Side-chain recognition of a phage tail fiber by a nanobody

The target is a phage tail fiber from Enterobacteriaceae, possibly a single domain of it, with the sequence: MMHLKNIVAGNPKTPDQYQLTKKFGVVWLYDEDGKNWYEEQKNFAADTLKVAYDKSNIIVAINKDASKINPEGRSVVELPDITANRRADVSGRWMYYGEREQIIRRFIHRKNCASK

The starting nanobody, numbered sequentially along its chain, is: QVQLQESGGGLVQAGGSLRLSCAASGTIIKDYAMGWYRQAPGKERELVAGIMSKGGKFYADSVKSRFTISRDNAKNTVYLQMNSLKPEDTAVYYCAAWNSSTSYDYYWGQGTQVTVSS

A model of the two together, with the target as the first chain:
Amino acid sequence: MMHLKNIVAGNPKTPDQYQLTKKFGVVWLYDEDGKNWYEEQKNFAADTLKVAYDKSNIIVAINKDASKINPEGRSVVELPDITANRRADVSGRWMYYGEREQIIRRFIHRKNCASK
Amino acid sequence: QVQLQESGGGLVQAGGSLRLSCAASGTIIKDYAMGWYRQAPGKERELVAGIMSKGGKFYADSVKSRFTISRDNAKNTVYLQMNSLKPEDTAVYYCAAWNSSTSYDYYWGQGTQVTVSS
Repeated sequence: MMHLKNIVAGNPKTPDQYQLTKKFGVVWLYDEDGKNWYEEQKNFAADTLKVAYDKSNIIVAINKDASKINPEGRSVVELPDITANRRADVSGRWMYYGEREQIIRRFIHRKNCASK
Repeated sequence: QVQLQESGGGLVQAGGSLRLSCAASGTIIKDYAMGWYRQAPGKERELVAGIMSKGGKFYADSVKSRFTISRDNAKNTVYLQMNSLKPEDTAVYYCAAWNSSTSYDYYWGQGTQVTVSS
């Protein structure tokens, strides 16, 4: 199972990467362990869900094709393509719960506005 | 010596699909970064999608959800599948190749017209 955490933009690290930035405008993206997003794309299985979540663990993208996800400022995790995972969407109502490696529905506590 | 030939352009209704092909000759493209650029009248040529020699893909944000780049090294060809086309996708589309091992050789195709009517 692939899991790239806290992906951020960084500088190109090789001459080839420098040239790809200059020629194609590639923005290089690295997870917190320094893994290159573009190199890691091939390591995702074709038949899994790739789920991007933000720093509040809110799901912001779901796709079977990792190259279609915008990973910057986010984390991307690979999950089985099963009904329990397919029910999620990007409405803001779904979260990644890392302790159990699960997608969960967000419960929103409605604040009473009687005083402030 | 390296030649790139685009095909698959044409006129299509908004919401339609096209598949562009870029056939290469004079070299084997497996070691090349390949890309698609487009240029609308009066505008600068812009990157649409690219595929690195090692398989990493990247897209302009405006097309990422709708376009898919792929390569077939056995056919020495790179493809751009364009779905959910919009009038603003109207442009001449150019294939480009860059040999990452030499970093000096750039090649451009002659372009293929894509016209999306509303």

All structures and binding effects described here are computed estimates that no experiment has tested.

The first mutant changes the nanobody's tyrosine 59 to phenylalanine and serine 100 to threonine, and the calculation strongly disfavors it. In the parent sequence, Tyr59 of CDR2 lies against the target's Ser67 and Lys68, while Ser100 of CDR3 only grazes the target's Asp16. The mutant yields no reliable bound arrangement, so neither the missing hydroxyl nor the added methyl group can be singled out. Both edits are dropped.

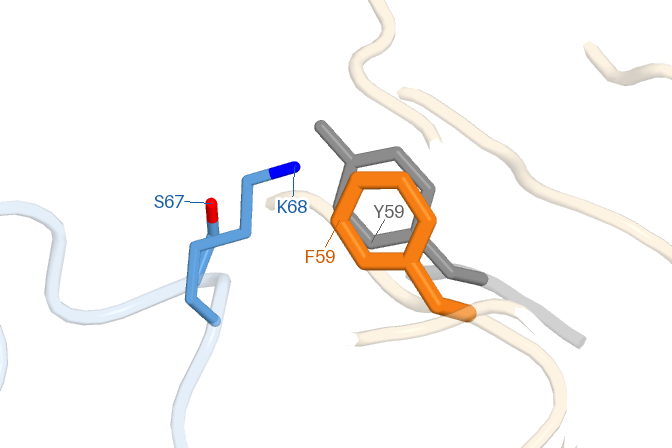
Tyrosine 59 to phenylalanine beside target Ser67 and Lys68, with the old side chain gray, the new one orange and target residues blue. These views use one predicted model apiece and draw its polar contacts as dashes; a bond that most other predictions lack is treated as absent in the text.

Changing tryptophan 98 to tyrosine in CDR3 is strongly favored. The tryptophan touches the target's Asp16, Gln19, Leu20 and Phe24. The tyrosine instead rests against Gln19, Lys23 and Phe24 and forms a hydrogen bond to Gln19, while the nanobody's Ser100 gains contact with target Leu20. A smaller aromatic ring appears to fit this helical surface better. This mutant becomes the parent sequence.

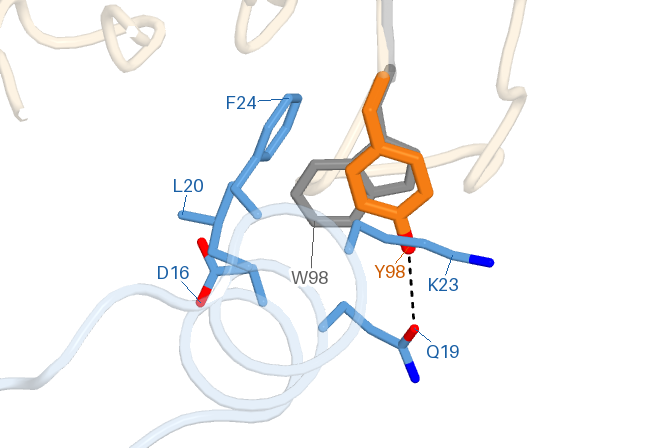
Tryptophan 98 to tyrosine, with target Asp16, Gln19, Leu20, Lys23 and Phe24.

The calculation disfavors phenylalanine 58 to methionine, in CDR2. Phe58 meets the target's Phe24 and the loop residue Val26; methionine keeps Val26 and reaches Tyr38 but gives up Phe24. The nanobody's Leu47 also loses Phe24, and its Met52 and Ser100 lose Leu20. A flexible chain seems a poor substitute for a flat ring in this hydrophobic cluster, and Phe58 stays.

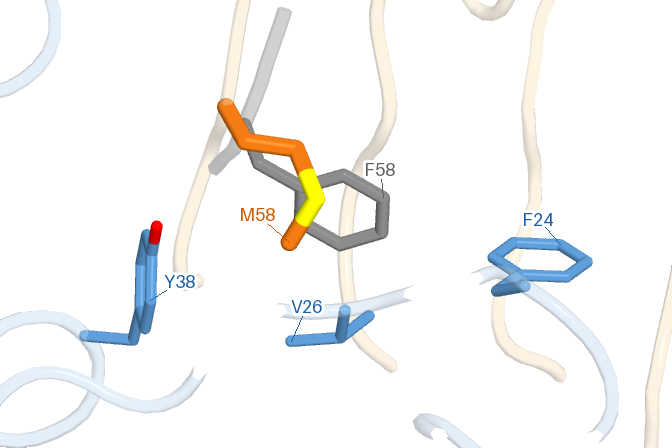
Phenylalanine 58 to methionine, with target Phe24, Val26 and Tyr38.

Serine 100 to tyrosine leaves the prediction essentially unchanged. The ring touches the same target residues as the serine, Asp16 and Leu20. Elsewhere, the nanobody's Leu47 loses contact with target Phe24, and its Lys64 loses a backbone hydrogen bond to target Lys68. There is evidently room for a large residue here, but no net gain, and the edit is not adopted.

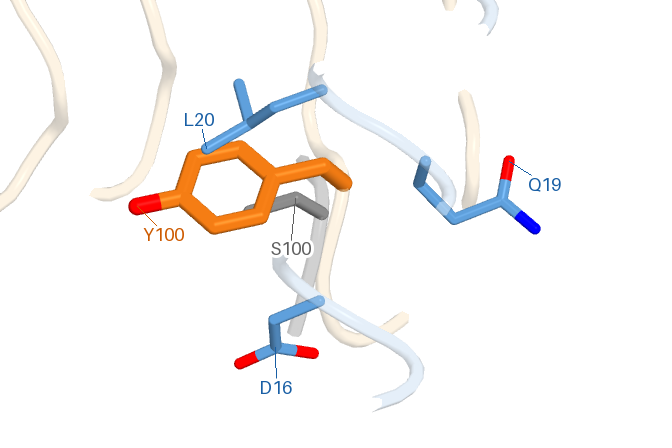
Serine 100 to tyrosine, with target Asp16, Gln19 and Leu20.

A mutant combining tyrosine 59 to leucine with tyrosine 106 to phenylalanine is heavily disfavored. Leu59 keeps the target's Ser67 but loses Lys68, and the backbone hydrogen bonds from framework Lys64 and Phe67 to that lysine disappear. In CDR3, Phe106 retains target Lys23 and adds Phe24, while Tyr98 gains Leu20 but loses its hydrogen bond to Gln19. The losses around Lys68 suggest that position 59 is responsible, although the edits are not separated. Neither is kept.

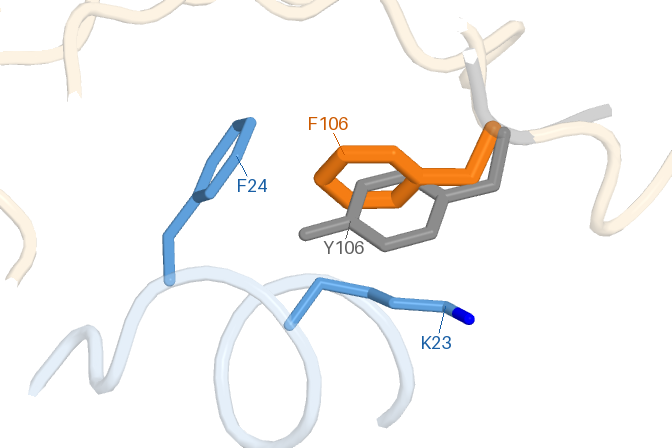
Tyrosine 106 to phenylalanine, with target Lys23 and Phe24.

Phenylalanine 58 to leucine is disfavored by the calculation. Like methionine, leucine holds on to the target's Val26 and lets go of Phe24. The nanobody's Met52 and Ser100 again lose Leu20, and its Lys64 loses the backbone hydrogen bond to Lys68. Hydrophobicity alone therefore seems insufficient, with the aromatic ring needed to span Phe24 and Val26. The parent sequence is retained.

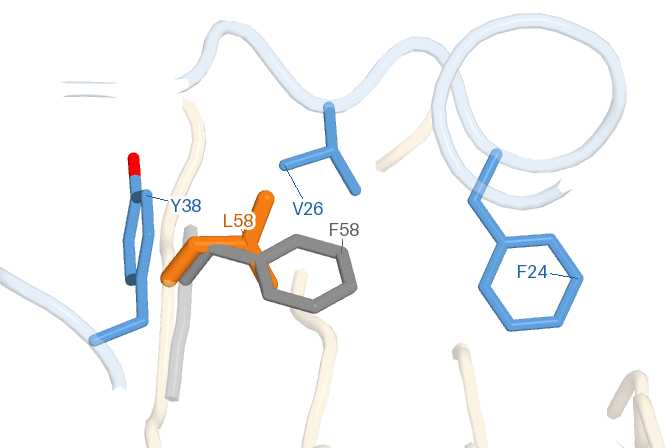
Phenylalanine 58 to leucine, with target Phe24, Val26 and Tyr38.

With alanine 33 to threonine and methionine 52 to leucine together, the calculation shows no clear preference. In CDR1, Thr33 adds the target's Leu20 to the alanine's contact with Phe24. In CDR2, Leu52 keeps Leu20 and Tyr38 but misses Val26 and Trp28, which the longer methionine reaches. The nanobody's Tyr98 gains Leu20 and loses its hydrogen bond to Gln19, and Ser100 loses Leu20. Gains and losses may cancel, and the pair is set aside.

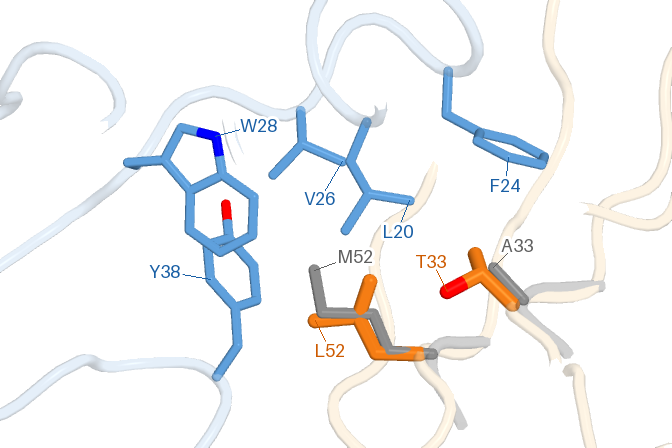
Methionine 52 to leucine and alanine 33 to threonine, with target Leu20, Phe24, Val26, Trp28 and Tyr38.

Tyrosine 98 to phenylalanine is neither favored nor disfavored. The ring still lies against the target's Gln19, Lys23 and Phe24, but without a hydroxyl it cannot form the hydrogen bond to Gln19. This suggests that tyrosine's advantage over tryptophan comes mainly from the size and shape of its ring. Tyr98 remains in the parent sequence.

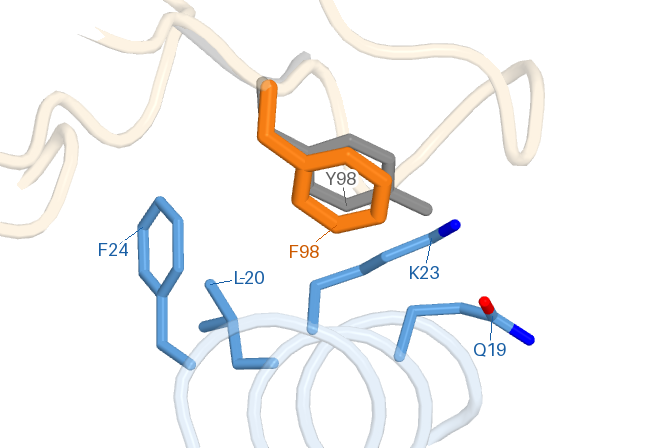
Tyrosine 98 to phenylalanine, with target Gln19, Leu20, Lys23 and Phe24.

The single edit tyrosine 59 to glutamine is strongly disfavored. The tyrosine lies against the target's Ser67 and Lys68, whereas with glutamine no dependable complex emerges, leaving no new contacts to inspect. An aromatic face can support the long aliphatic stem of a lysine, which a flexible amide probably does less well. The edit is discarded.

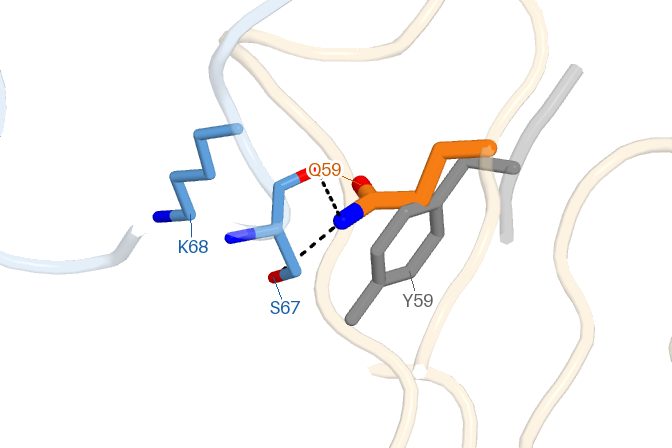
Tyrosine 59 to glutamine, with target Ser67 and Lys68.

On its own, alanine 33 to threonine is favored by the calculation. The threonine keeps the target's Phe24 and adds Leu20, and the nanobody's Tyr98 also gains Leu20. A small branched side chain appears to fill space that alanine leaves open beside these hydrophobic residues. By implication, leucine 52 probably offset this benefit in the earlier double mutant. Thr33 joins the parent sequence.

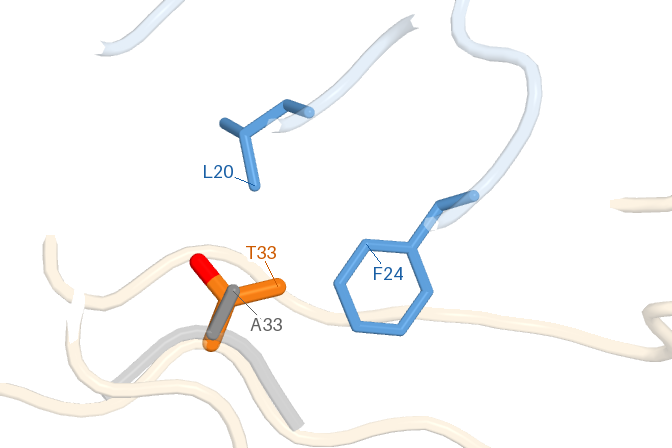
Alanine 33 to threonine, with target Leu20 and Phe24.

Threonine 33 to phenylalanine, paired with glycine 56 to tryptophan, is disfavored by a wide margin. Phe33 touches the same target Leu20 and Phe24 as threonine. In CDR2, where glycine only skims the target's Tyr38 and Gln41, Trp56 meets Trp28, Tyr38 and Glu39. The nanobody's Phe58 gains Trp28 and Tyr38, and its Tyr37 gains a hydrogen bond to the Phe24 backbone, but Met52 loses Val26, Trp28 and Tyr38. The added bulk seems to displace the methionine, though either edit could be responsible. Both are dropped.

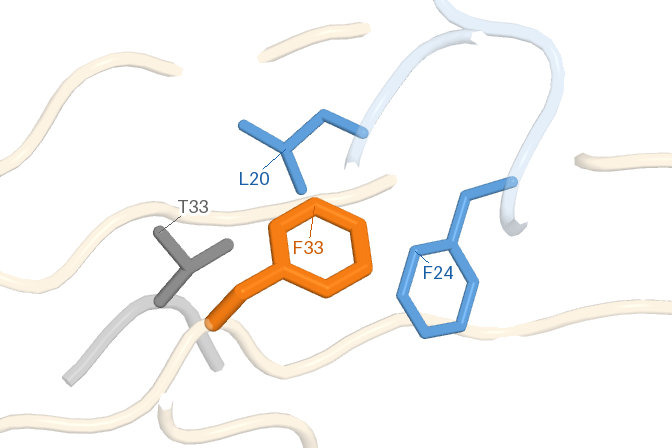
Threonine 33 to phenylalanine, with target Leu20 and Phe24.

The calculation strongly disfavors phenylalanine 58 to threonine combined with tyrosine 98 to arginine. In the parent sequence both rings touch the target's Phe24, with Phe58 also meeting Val26 and Tyr98 meeting Gln19, Leu20 and Lys23. The mutant has no trustworthy binding geometry. Losing both rings and bringing a positive charge near Lys23 are plausible causes that cannot be told apart, and neither edit is carried forward.

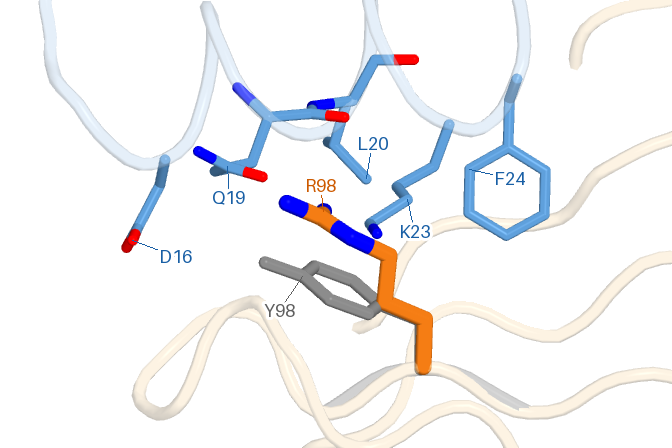
Tyrosine 98 to arginine, with the mutant laid onto the parent's pose beside target Asp16, Gln19, Leu20, Lys23 and Phe24.

Glycine 35 to methionine, in CDR1, is strongly disfavored. The glycine makes only marginal contact with the target's Phe24. Methionine touches that ring directly, but the nanobody's Thr33 loses Phe24 and its Met52 loses Leu20 and Val26. The space above the glycine probably accommodates the target's ring, so filling it disturbs the surrounding fit. Gly35 stays.

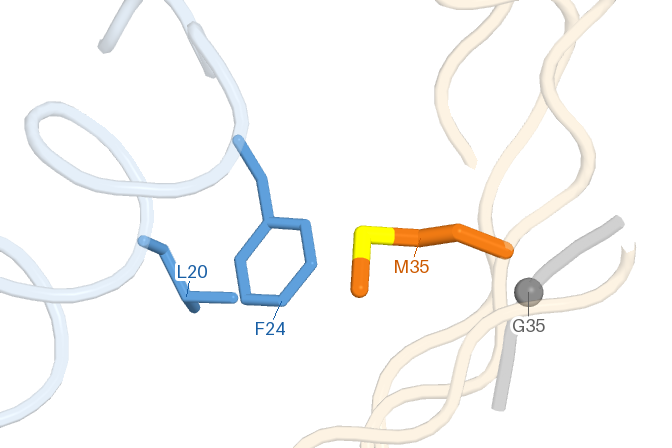
Glycine 35 to methionine, with target Leu20 and Phe24.

Two CDR3 edits, serine 100 to tyrosine and tyrosine 104 to asparagine, are favored together. Ser100 now touches only the target's Asp16, whereas Tyr100 covers Pro15, Asp16 and Gln19. Tyr104 had contacted Gln19, and Asn104 makes no persistent target contact. Removing one ring may let the other settle against the helix. However, Tyr100 alone was neutral in an earlier parent lacking Thr33, and Asn104 is untested alone, so the credit belongs to the pair. Both enter the parent sequence.

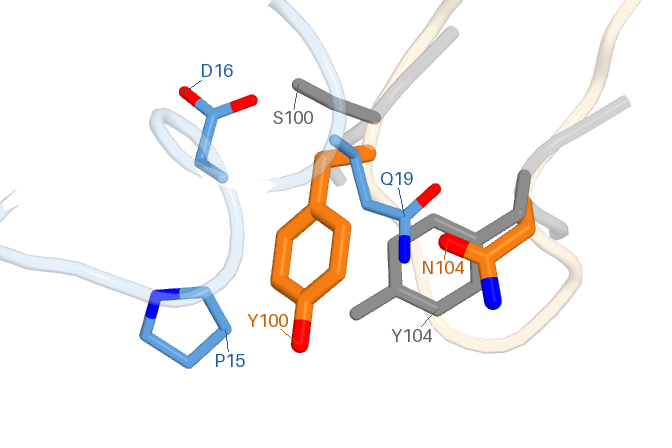
Serine 100 to tyrosine and tyrosine 104 to asparagine, with target Pro15, Asp16 and Gln19.

Tyrosine 100 to phenylalanine makes no appreciable difference to the calculation. Phenylalanine covers the same target Pro15, Asp16 and Gln19. As at position 98, the hydroxyl appears dispensable, consistent with a ring lying against proline and the carbon portions of polar side chains. The parent sequence keeps Tyr100.

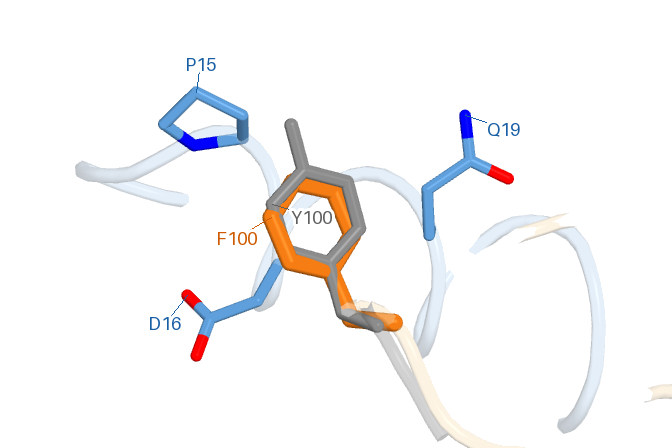
Tyrosine 100 to phenylalanine, with target Pro15, Asp16 and Gln19.

The calculation weighs heavily against glycine 35 to leucine. Leucine makes the direct contact with target Phe24 that glycine hardly offers. In exchange, the nanobody's Thr33 loses Phe24, Tyr37 loses its hydrogen bond to the Lys23 backbone, and Tyr98 loses Gln19. Branched and unbranched side chains thus both appear to crowd this site, and glycine is retained.

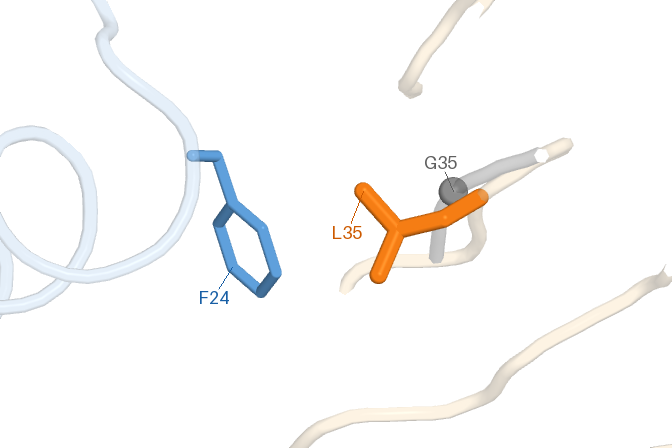
Glycine 35 to leucine, with target Phe24.

Tyrosine 59 to histidine together with tyrosine 100 to aspartate is strongly disfavored. His59 keeps the target's Lys68 but loses Ser67. Asp100 gives up the ring's coverage of Pro15, Asp16 and Gln19 and only brushes Asp16 and Leu20. Reduced packing and repulsion from target Asp16 could both contribute, but the effects of the edits are unresolved. Neither is adopted.

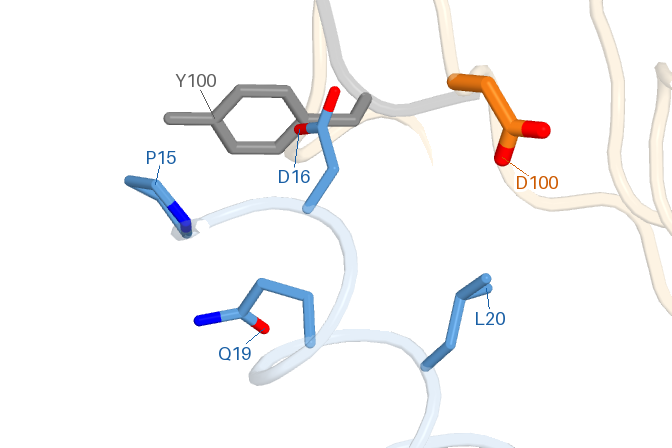
Tyrosine 100 to aspartate, with target Pro15, Asp16, Gln19 and Leu20.

The best design carries alanine 33 to threonine, tryptophan 98 to tyrosine, serine 100 to tyrosine and tyrosine 104 to asparagine. It is strongly favored over the starting nanobody, and its interface is predicted with confidence. Its sequence is: QVQLQESGGGLVQAGGSLRLSCAASGTIIKDYTMGWYRQAPGKERELVAGIMSKGGKFYADSVKSRFTISRDNAKNTVYLQMNSLKPEDTAVYYCAAYNYSTSNDYYWGQGTQVTVSS

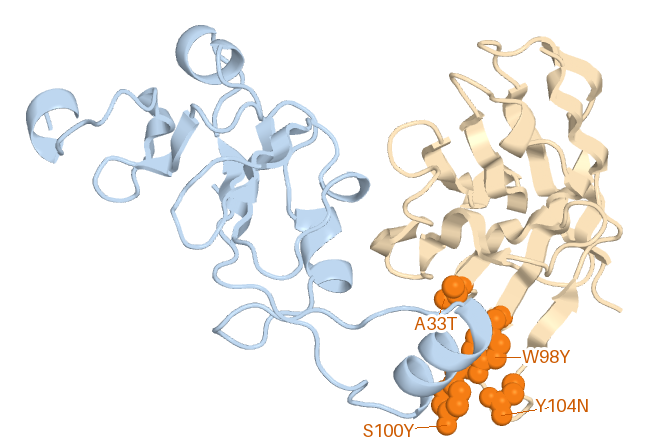
The final complex, with the target pale blue, the nanobody pale orange and the side chains that differ from the start as orange spheres.

The predictions favor a close, largely hydrophobic fit around the target's Phe24 and Leu20. The nanobody's Thr33, Tyr37, Leu47, Phe58 and Tyr98 surround Phe24, with Tyr37 also hydrogen-bonding to the backbone of target Lys23 and Tyr106 resting against that lysine. Position 33 suits a small branched residue, position 35 glycine, and position 58 an aromatic ring. Methionine appears preferable at 52, where it reaches target Leu20, Val26, Trp28 and Tyr38. Tyrosine and phenylalanine serve about equally at 98, and also at 100, where the ring's predicted benefit appears in combination with Asn104.

A second patch centers on the target's Ser67 and Lys68. The nanobody's Tyr59 lies against both, framework Lys64, Phe67 and Thr68 form hydrogen bonds to target Lys68, and Lys57 forms a backbone hydrogen bond to nearby target Gln41. Every mutant replacing Tyr59 is strongly disfavored, although only glutamine is tested alone. The predictions also argue against bulk at 35, aliphatic residues at 58, tryptophan at 98 and large rings at 33 and 56 together, and they give no support to charges at 98 or 100. A new contact is of doubtful value when it displaces neighbors that already fit.